Changing a nanobody's interface with a lipoyl-binding domain

The target was a lipoyl-binding domain-containing protein from an Actinomycetes bacterium, and the binder was a nanobody. Every structure and outcome here was predicted by a model, and none has been tested experimentally. Residues are numbered sequentially along each chain, not by an antibody scheme.

Target: MASLIEHGEDLLVPERMIVAPGVGVFRTIGLNENSKLEAGQTVGMLDGPGTSVPIVSPFSGNLTSIIVEDGERLREGQPVAWLRVN

Starting design: QVQLVETGGGLVQAGGSLRLSCAASGRTSSNLVYAWFRQAPGTEREFVALILRSGRTYYADSVKGRFVISRDNDKNMAYLQMNSLKSEDTAIYYCGAVNIDGSGGPSSGAQEIYWGQGTQVTVSS

Predicted structure:
């Protein structure tokens, strides 16, 4: 898909950043970079006291890069991965 | 809505250095994340570096040890210091920004990226 880029607007830019939904420790689920994802698919887990929350992709696309490492402590909204939406 | 303008691109010999700047304006929040991506002809846009408001940084493996991302929160600026440049670093470099204001949380699980128009970096051998 050719990139259509306009400053400061929600347009046909294919890249999205998957972010942590809350505070916790990132746990990999074994996805490789460039894995195809379906909308709603889990890309990792976020572990907290007595909880384990999935980090999900709301879009179908390719997981182009996972930024964070297994065991890394994340804050809400912290970047986790890049997604290229198809 | 955030607008981004990149400056600092140009022609440089292999082994040389360049410093890119990214100025953010518009509805900037206190919690912007800045990133640099690049795109060479015939390729998809590639992640280069990212910096959180806290100053924490992440780099693509291809640039670790050569590139340094930084930011000036008071000026709404991000920078990419590129050292030991190689011909394969030739690309259009885009500044990206993501607003990760935690007050509303990430309602959809993914955040949209604001992009600049890009600045050309050409590394001659």
């Amino acid at each position: 898909m050719a990139s259509l880029i306009e400053h400061g607007e929600d347009l046909l830019v294919p890249e999205r950043m998957i972010v942590a939904p809350g505070v916790g420790v990132f746990r990999t689920i074994g996805l490789n970079e460039n894995s195809k994802l379906e909308a709603g698919q889990t890309v990792g887990m976020l572990d907290g006291p007595g909880t384990s929350v999935p980090i999900v992709s709301p879009f179908s696309g390719n997981l182009t890069s996972i930024i964070v490492e297994d065991g890394e402590r994340l804050r809400e909204g912290q970047p986790v991965a890049w997604l290229r939406v198809n | 809505q955030v607008q981004l303008v990149e400056t600092g691109g140009g022609l440089v010999q292999a082994g040389g250095s360049l410093r890119l700047s990214c100025a953010a304006s518009g509805r900037t929040s206190s919690n912007l994340v800045y990133a640099w991506f690049r795109q060479a002809p015939g390729t998809e846009r590639e992640f280069v570096a990212l910096i959180l408001r806290s100053g924490r940084t992440y780099y693509a493996d291809s640039v670790k040890g050569r590139f340094v991302i930084s930011r000036d929160n008071d000026k709404n600026m991000a920078y990419l210091q590129m050292n030991s440049l190689k011909s394969e670093d030739t690309a259009i470099y885009y500044c990206g920004a993501v607003n990760i204001d935690g007050s509303g949380g990430p309602s959809s699980g993914a955040q949209e990226i604001y992009w600049g128009q890009g600045t050309q970096v050409t590394v001659s051998s």

The nanobody used its framework as well as its CDR loops. Framework residues Phe37 and Phe47 lay against target Trp82, and Glu44 formed a salt bridge with target Arg84. Val33 in CDR1 and Leu50 and Leu52 in CDR2 gathered around target Pro79, while Arg56 and Tyr58 reached target Glu72. CDR3 ran along the target from Glu15 to Val19, making backbone hydrogen bonds.

Round 1. Ser54Asp was expected to enhance affinity. In CDR2, the serine had only grazed target Arg75, whereas aspartate formed a salt bridge with it. That pairing apparently outweighed a new close approach between binder Arg56 and the like-charged Arg75. The change entered the working design.

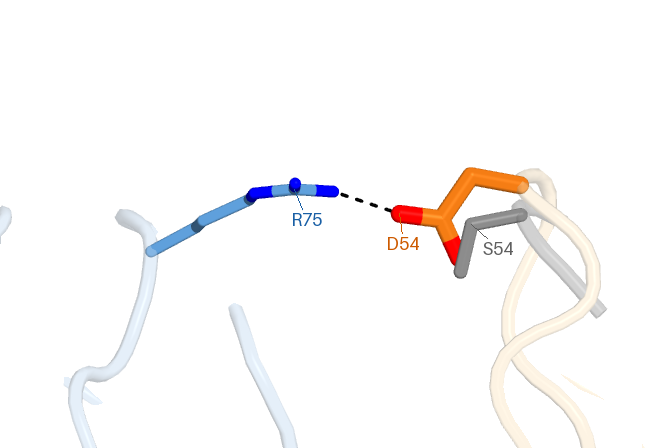
Ser54Asp beside target Arg75, with the old side chain in gray, the new one in orange and target residues in blue. Each close-up shows one of several predicted models, with close polar atoms joined by dashes; a bond that most other predictions lack is treated as absent in the text.

Round 2. Ser107Asp left predicted affinity about the same. This CDR3 serine had brushed target Pro21, and the aspartate found no lasting partner. Binder Gly105 gained a backbone hydrogen bond with Pro21 and Trp115 met target Glu15, without net benefit. Serine stayed.

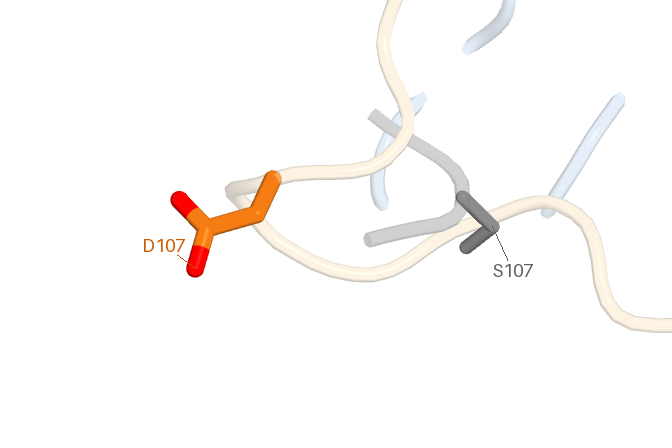
Ser107Asp, with the old binder overlaid on the new pose and no target residue near enough to draw.

Round 3. Ala110Arg/Gln111Trp was disfavored by the calculation and dropped. In CDR3, Ala110 had nestled against target Ile18, Pro58 and Phe59, while Gln111 touched Val19 and made a backbone hydrogen bond with Met17. The variant could not be placed reliably. Either larger side chain may have crowded this stretch.

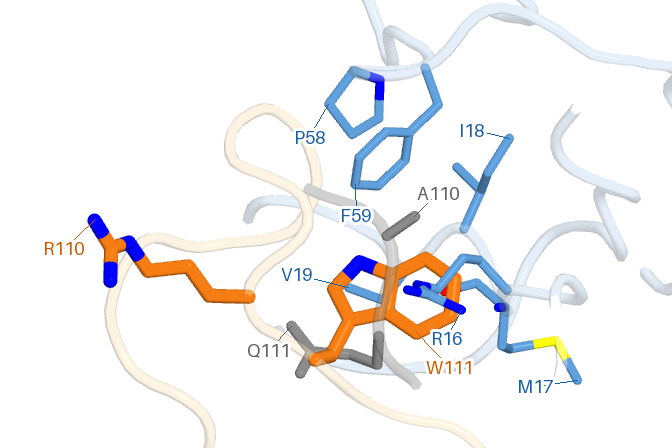
Ala110Arg/Gln111Trp overlaid on the earlier pose, with target Arg16 to Val19, Pro58 and Phe59.

Round 4. Val98Asn/Ser108Arg made binding less likely, by the model, and was set aside. Of these CDR3 residues, Val98 had rested on target Met17 and Ser108 had no stable contact. No dependable pose emerged. A polar amide may suit methionine poorly, but the arginine could also have been responsible.

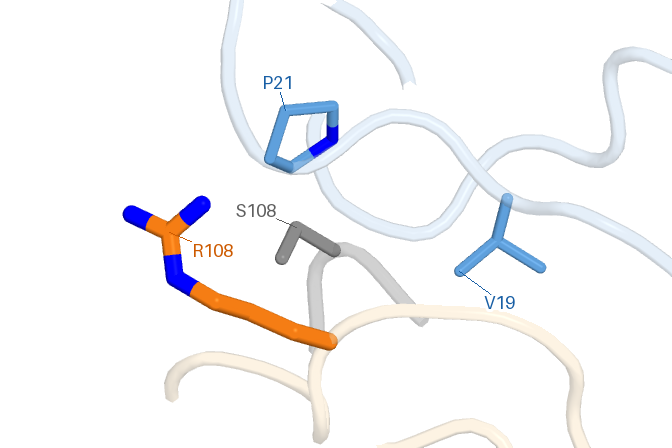
Ser108Arg near target Val19 and Pro21.

Round 5. With Leu50Lys, the modelled interface deteriorated sharply. The leucine had made a nonpolar contact with target Pro79, and the variant's position was uncertain. Burying a charge against the proline ring was probably costly. Leucine was retained.

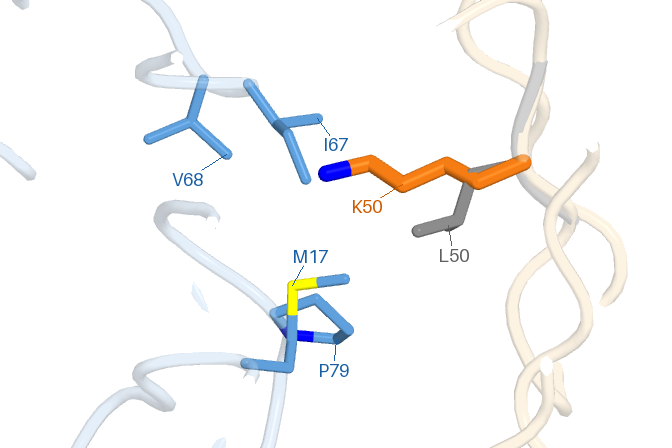
Leu50Lys overlaid on the earlier pose, with target Met17, Ile67, Val68 and Pro79.

Round 6. Leu50Phe was expected to reduce affinity, though less severely than lysine, and was not kept. Phenylalanine is also nonpolar, yet it gave no convincing pose. The space beside target Pro79 seemed to select for shape too, fitting a branched chain better than a broad ring.

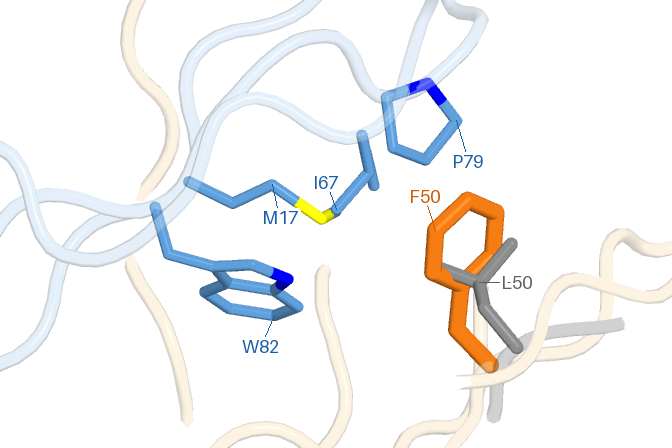
Leu50Phe among target Met17, Ile67, Pro79 and Trp82.

Round 7. The calculation strongly disfavored Leu50Gln/Arg56Lys. Glutamine put a polar group where leucine had met target Pro79. Lysine kept the charge of Arg56 but lacked its guanidinium group, which had paired with target Glu72 and hydrogen-bonded to Gln78. With no trustworthy pose and both changes made together, the cause stayed unresolved. Neither was adopted.

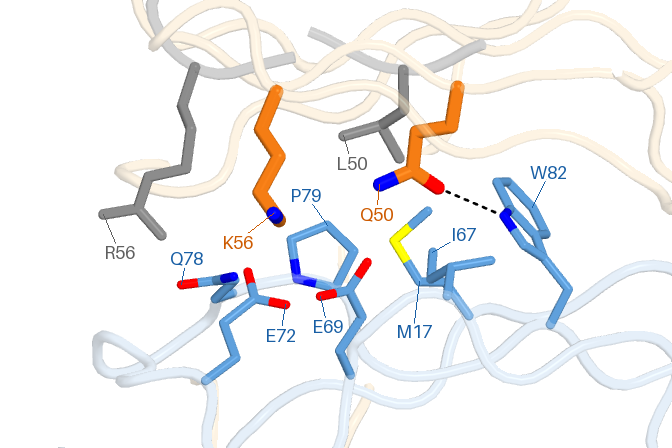
Leu50Gln/Arg56Lys, with target residues including Glu72, Gln78 and Pro79.

Round 8. Arg56His was much less likely to bind, by the model, and was discarded. Histidine is shorter and mostly neutral, so it probably could not replace arginine's links to target Glu72 and Gln78. The model could not settle on a placement.

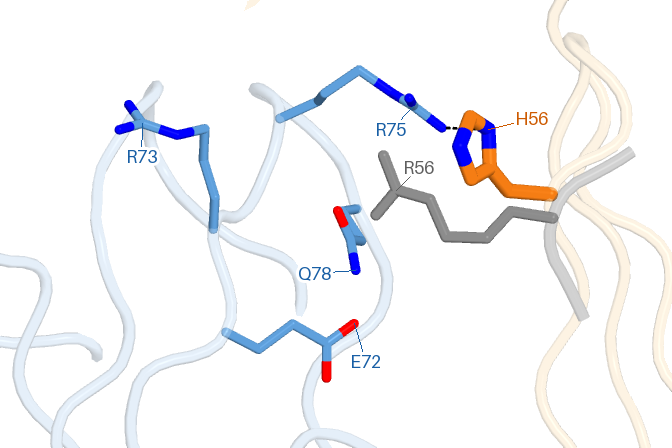
Arg56His near target Glu72, Arg73, Arg75 and Gln78.

Round 9. Leu52His/Ser107Asn was expected to reduce affinity greatly and went no further. Leu52 had leaned on target Gln78 and Pro79, while Ser107 only skimmed Pro21. The new pose was unreliable. Since position 107 had tolerated aspartate, the polar ring at 52 was the likelier cause, although it was never tested alone.

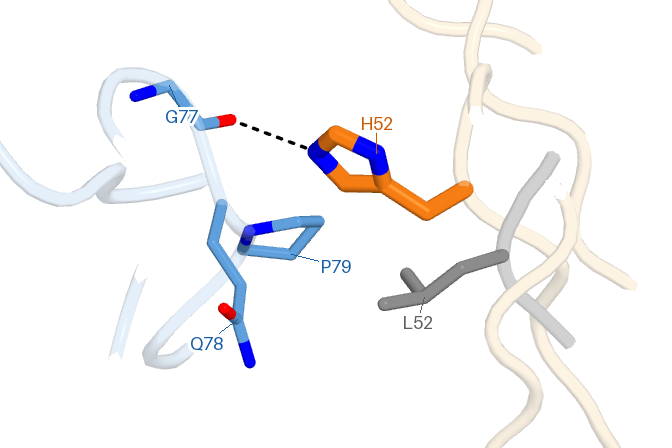
Leu52His beside target Gly77, Gln78 and Pro79.

Round 10. The modelled interface deteriorated badly with Arg56Glu/Ala110Phe/Gln111Leu, and no clear pose remained. The changes reversed the charge facing target Glu72, added bulk against Ile18, Pro58 and Phe59, and put a nonpolar side chain by Val19. Their effects could not be separated here, and all were dropped.

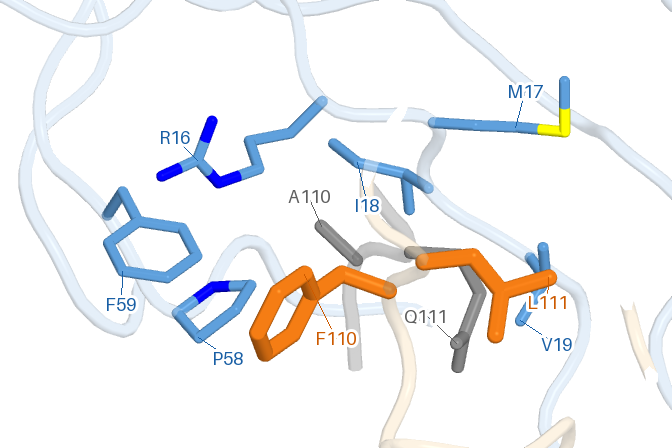
Ala110Phe/Gln111Leu alongside target Arg16 to Val19, Pro58 and Phe59.

Round 11. Arg56Glu alone was strongly disfavored by the calculation. The pose was again uncertain, but glutamate would presumably repel target Glu72 where arginine had formed a salt bridge. This change could account for the previous round by itself. Arginine stayed.

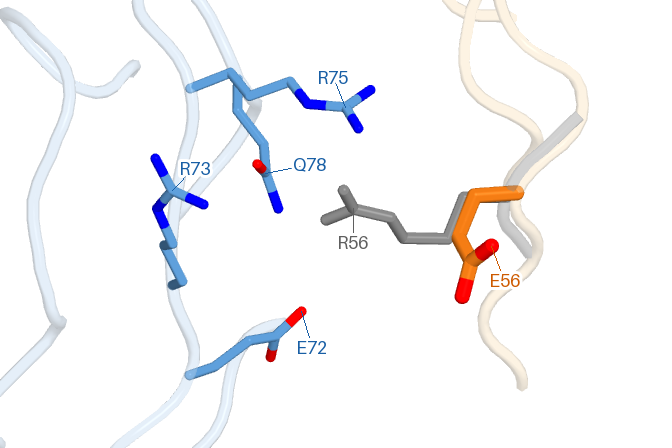
Arg56Glu overlaid on the earlier pose, with target Glu72, Arg73, Arg75 and Gln78.

Round 12. Leu50Ala/Gly109Leu lowered predicted affinity and was left behind. Alanine probably could not fill leucine's space against target Pro79. In CDR3, Gly109 had made a backbone hydrogen bond with target Val19, and without a credible pose the effect of replacing it was unclear.

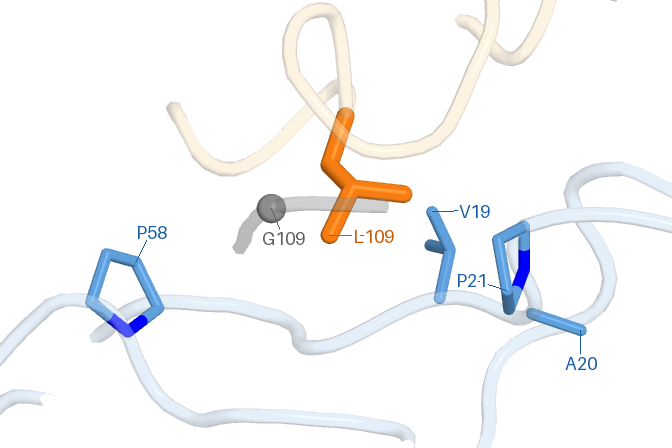
Gly109Leu near target Val19, Ala20, Pro21 and Pro58.

Round 13. Val98Tyr/Ser107Asp/Gly109Tyr was expected to enhance affinity greatly, and it became the working design. The pose shifted. Where valine had touched target Met17, Tyr98 reached Val19 and Pro79 and hydrogen-bonded to the Gly77 backbone. Tyr109 traded glycine's backbone bond for packing against target Ile18, Pro58 and Phe59, while Asp107 merely brushed Pro58. Binder Phe47 gained contact with target Ser65 and Ile67, and Ile100 with Arg75, but Asp54 lost its salt bridge. Aromatic rings covering nonpolar surface plausibly explain the gain, though neither tyrosine was tried alone.

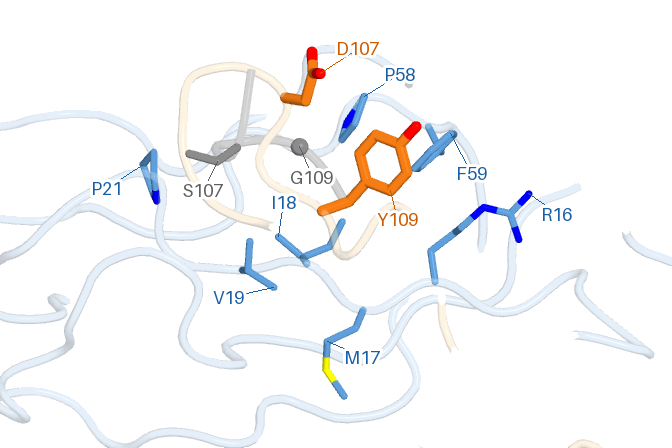
Gly109Tyr/Ser107Asp, with target Arg16 to Val19, Pro21, Pro58 and Phe59.

Round 14. Gly104Phe/Ser108Ile made binding far less likely, by the model, and was not carried forward. Phe104 grazed target Glu76 and Gly77 but lost glycine's light contacts with Val19 through Pro21. Ile108 lacked the backbone hydrogen bond that Ser108 had by then formed with Val19. As the pose moved, binder Gly105 lost its backbone bond to target Pro21, and Asp101 its salt bridge with Arg75. This part of CDR3 may need small residues to lie close.

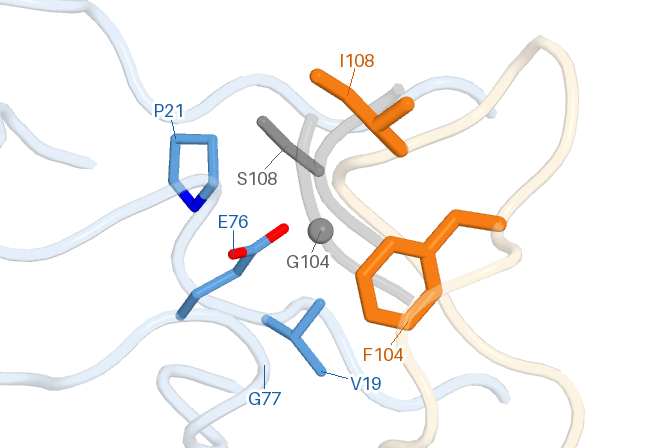
Gly104Phe/Ser108Ile, with the old binder overlaid on the new pose, near target Val19, Pro21, Glu76 and Gly77.

Round 15. With Leu32Tyr/Arg53Trp, the modelled interface improved, and both changes were kept. Position 32 in CDR1 had no persistent target contact before or after. In CDR2, Arg53 had also lacked one, but tryptophan lay against target Arg75 and Gln78. An indole ring suits the flat ends of those side chains, making it the likelier contributor. Binder Leu50 also reached target Trp82, while Tyr58 lost its hydrogen bond to Gln78.

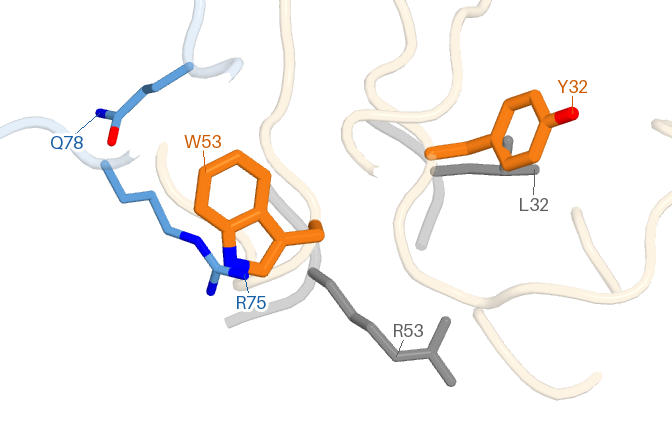
Leu32Tyr/Arg53Trp, with target Arg75 and Gln78.

Round 16. Gln111Lys made no appreciable difference to the calculation. Position 111 no longer held onto the target, and lysine did not change that, although binder Ile113 gained contact with target Arg16. Glutamine remained.

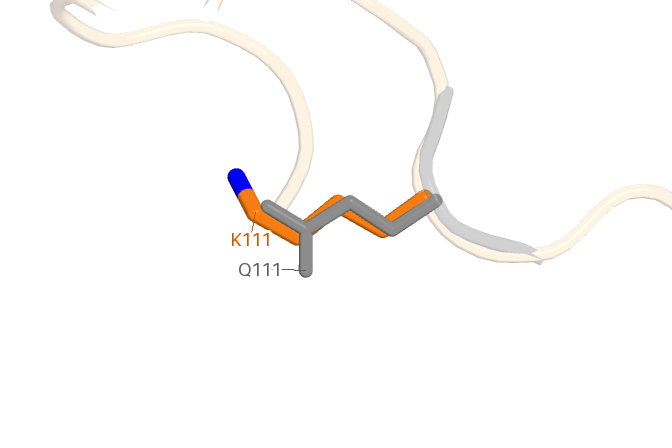
Gln111Lys, with no target residue close enough to show.

The best design came from round 15 and carried Leu32Tyr/Arg53Trp/Ser54Asp/Val98Tyr/Ser107Asp/Gly109Tyr. Its interface was modelled with confidence, and it was expected to have much higher affinity than the start.

Final design: QVQLVETGGGLVQAGGSLRLSCAASGRTSSNYVYAWFRQAPGTEREFVALILWDGRTYYADSVKGRFVISRDNDKNMAYLQMNSLKSEDTAIYYCGAYNIDGSGGPDSYAQEIYWGQGTQVTVSS

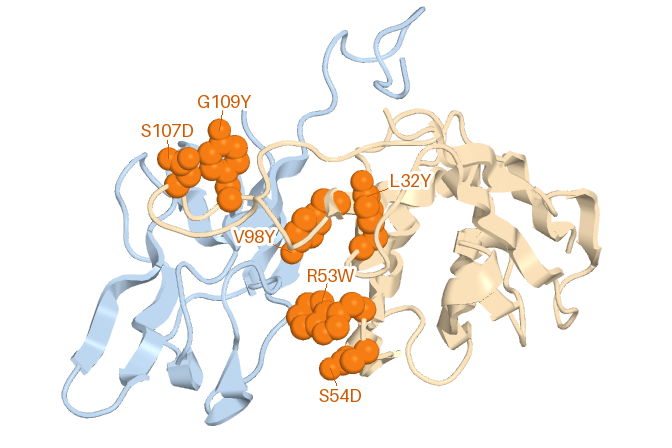
The final complex, with the target in pale blue, the binder in pale orange and side chains that differ from the start as orange spheres.

The predictions favored a binder that covered this target's nonpolar patches with well-fitting side chains. Target Pro79 was central, surrounded by binder Val33, Leu50, Leu52 and Tyr98. Phenylalanines at framework positions 37 and 47 covered target Trp82. The best design also placed Tyr109 on target Pro58 and Phe59, and Trp53 and Ile100 against Arg75 and Gln78. Its polar anchors included binder Glu44 with target Arg84, Arg45 with Glu15, and Tyr58 with Glu72. Small CDR3 residues at 105, 108 and 110 made backbone bonds to target Pro21, Val19 and Met17.

The calculations argued against charge or a bulky ring at binder position 50 and, less conclusively, against histidine at 52 or added bulk at 104, 108 and 110. Near target Glu72, they preferred arginine at 56 to histidine or glutamate, and near Arg75, aspartate at 54 to serine. Those preferences belonged to the earlier pose, however, and neither residue kept a steady contact in the final complex.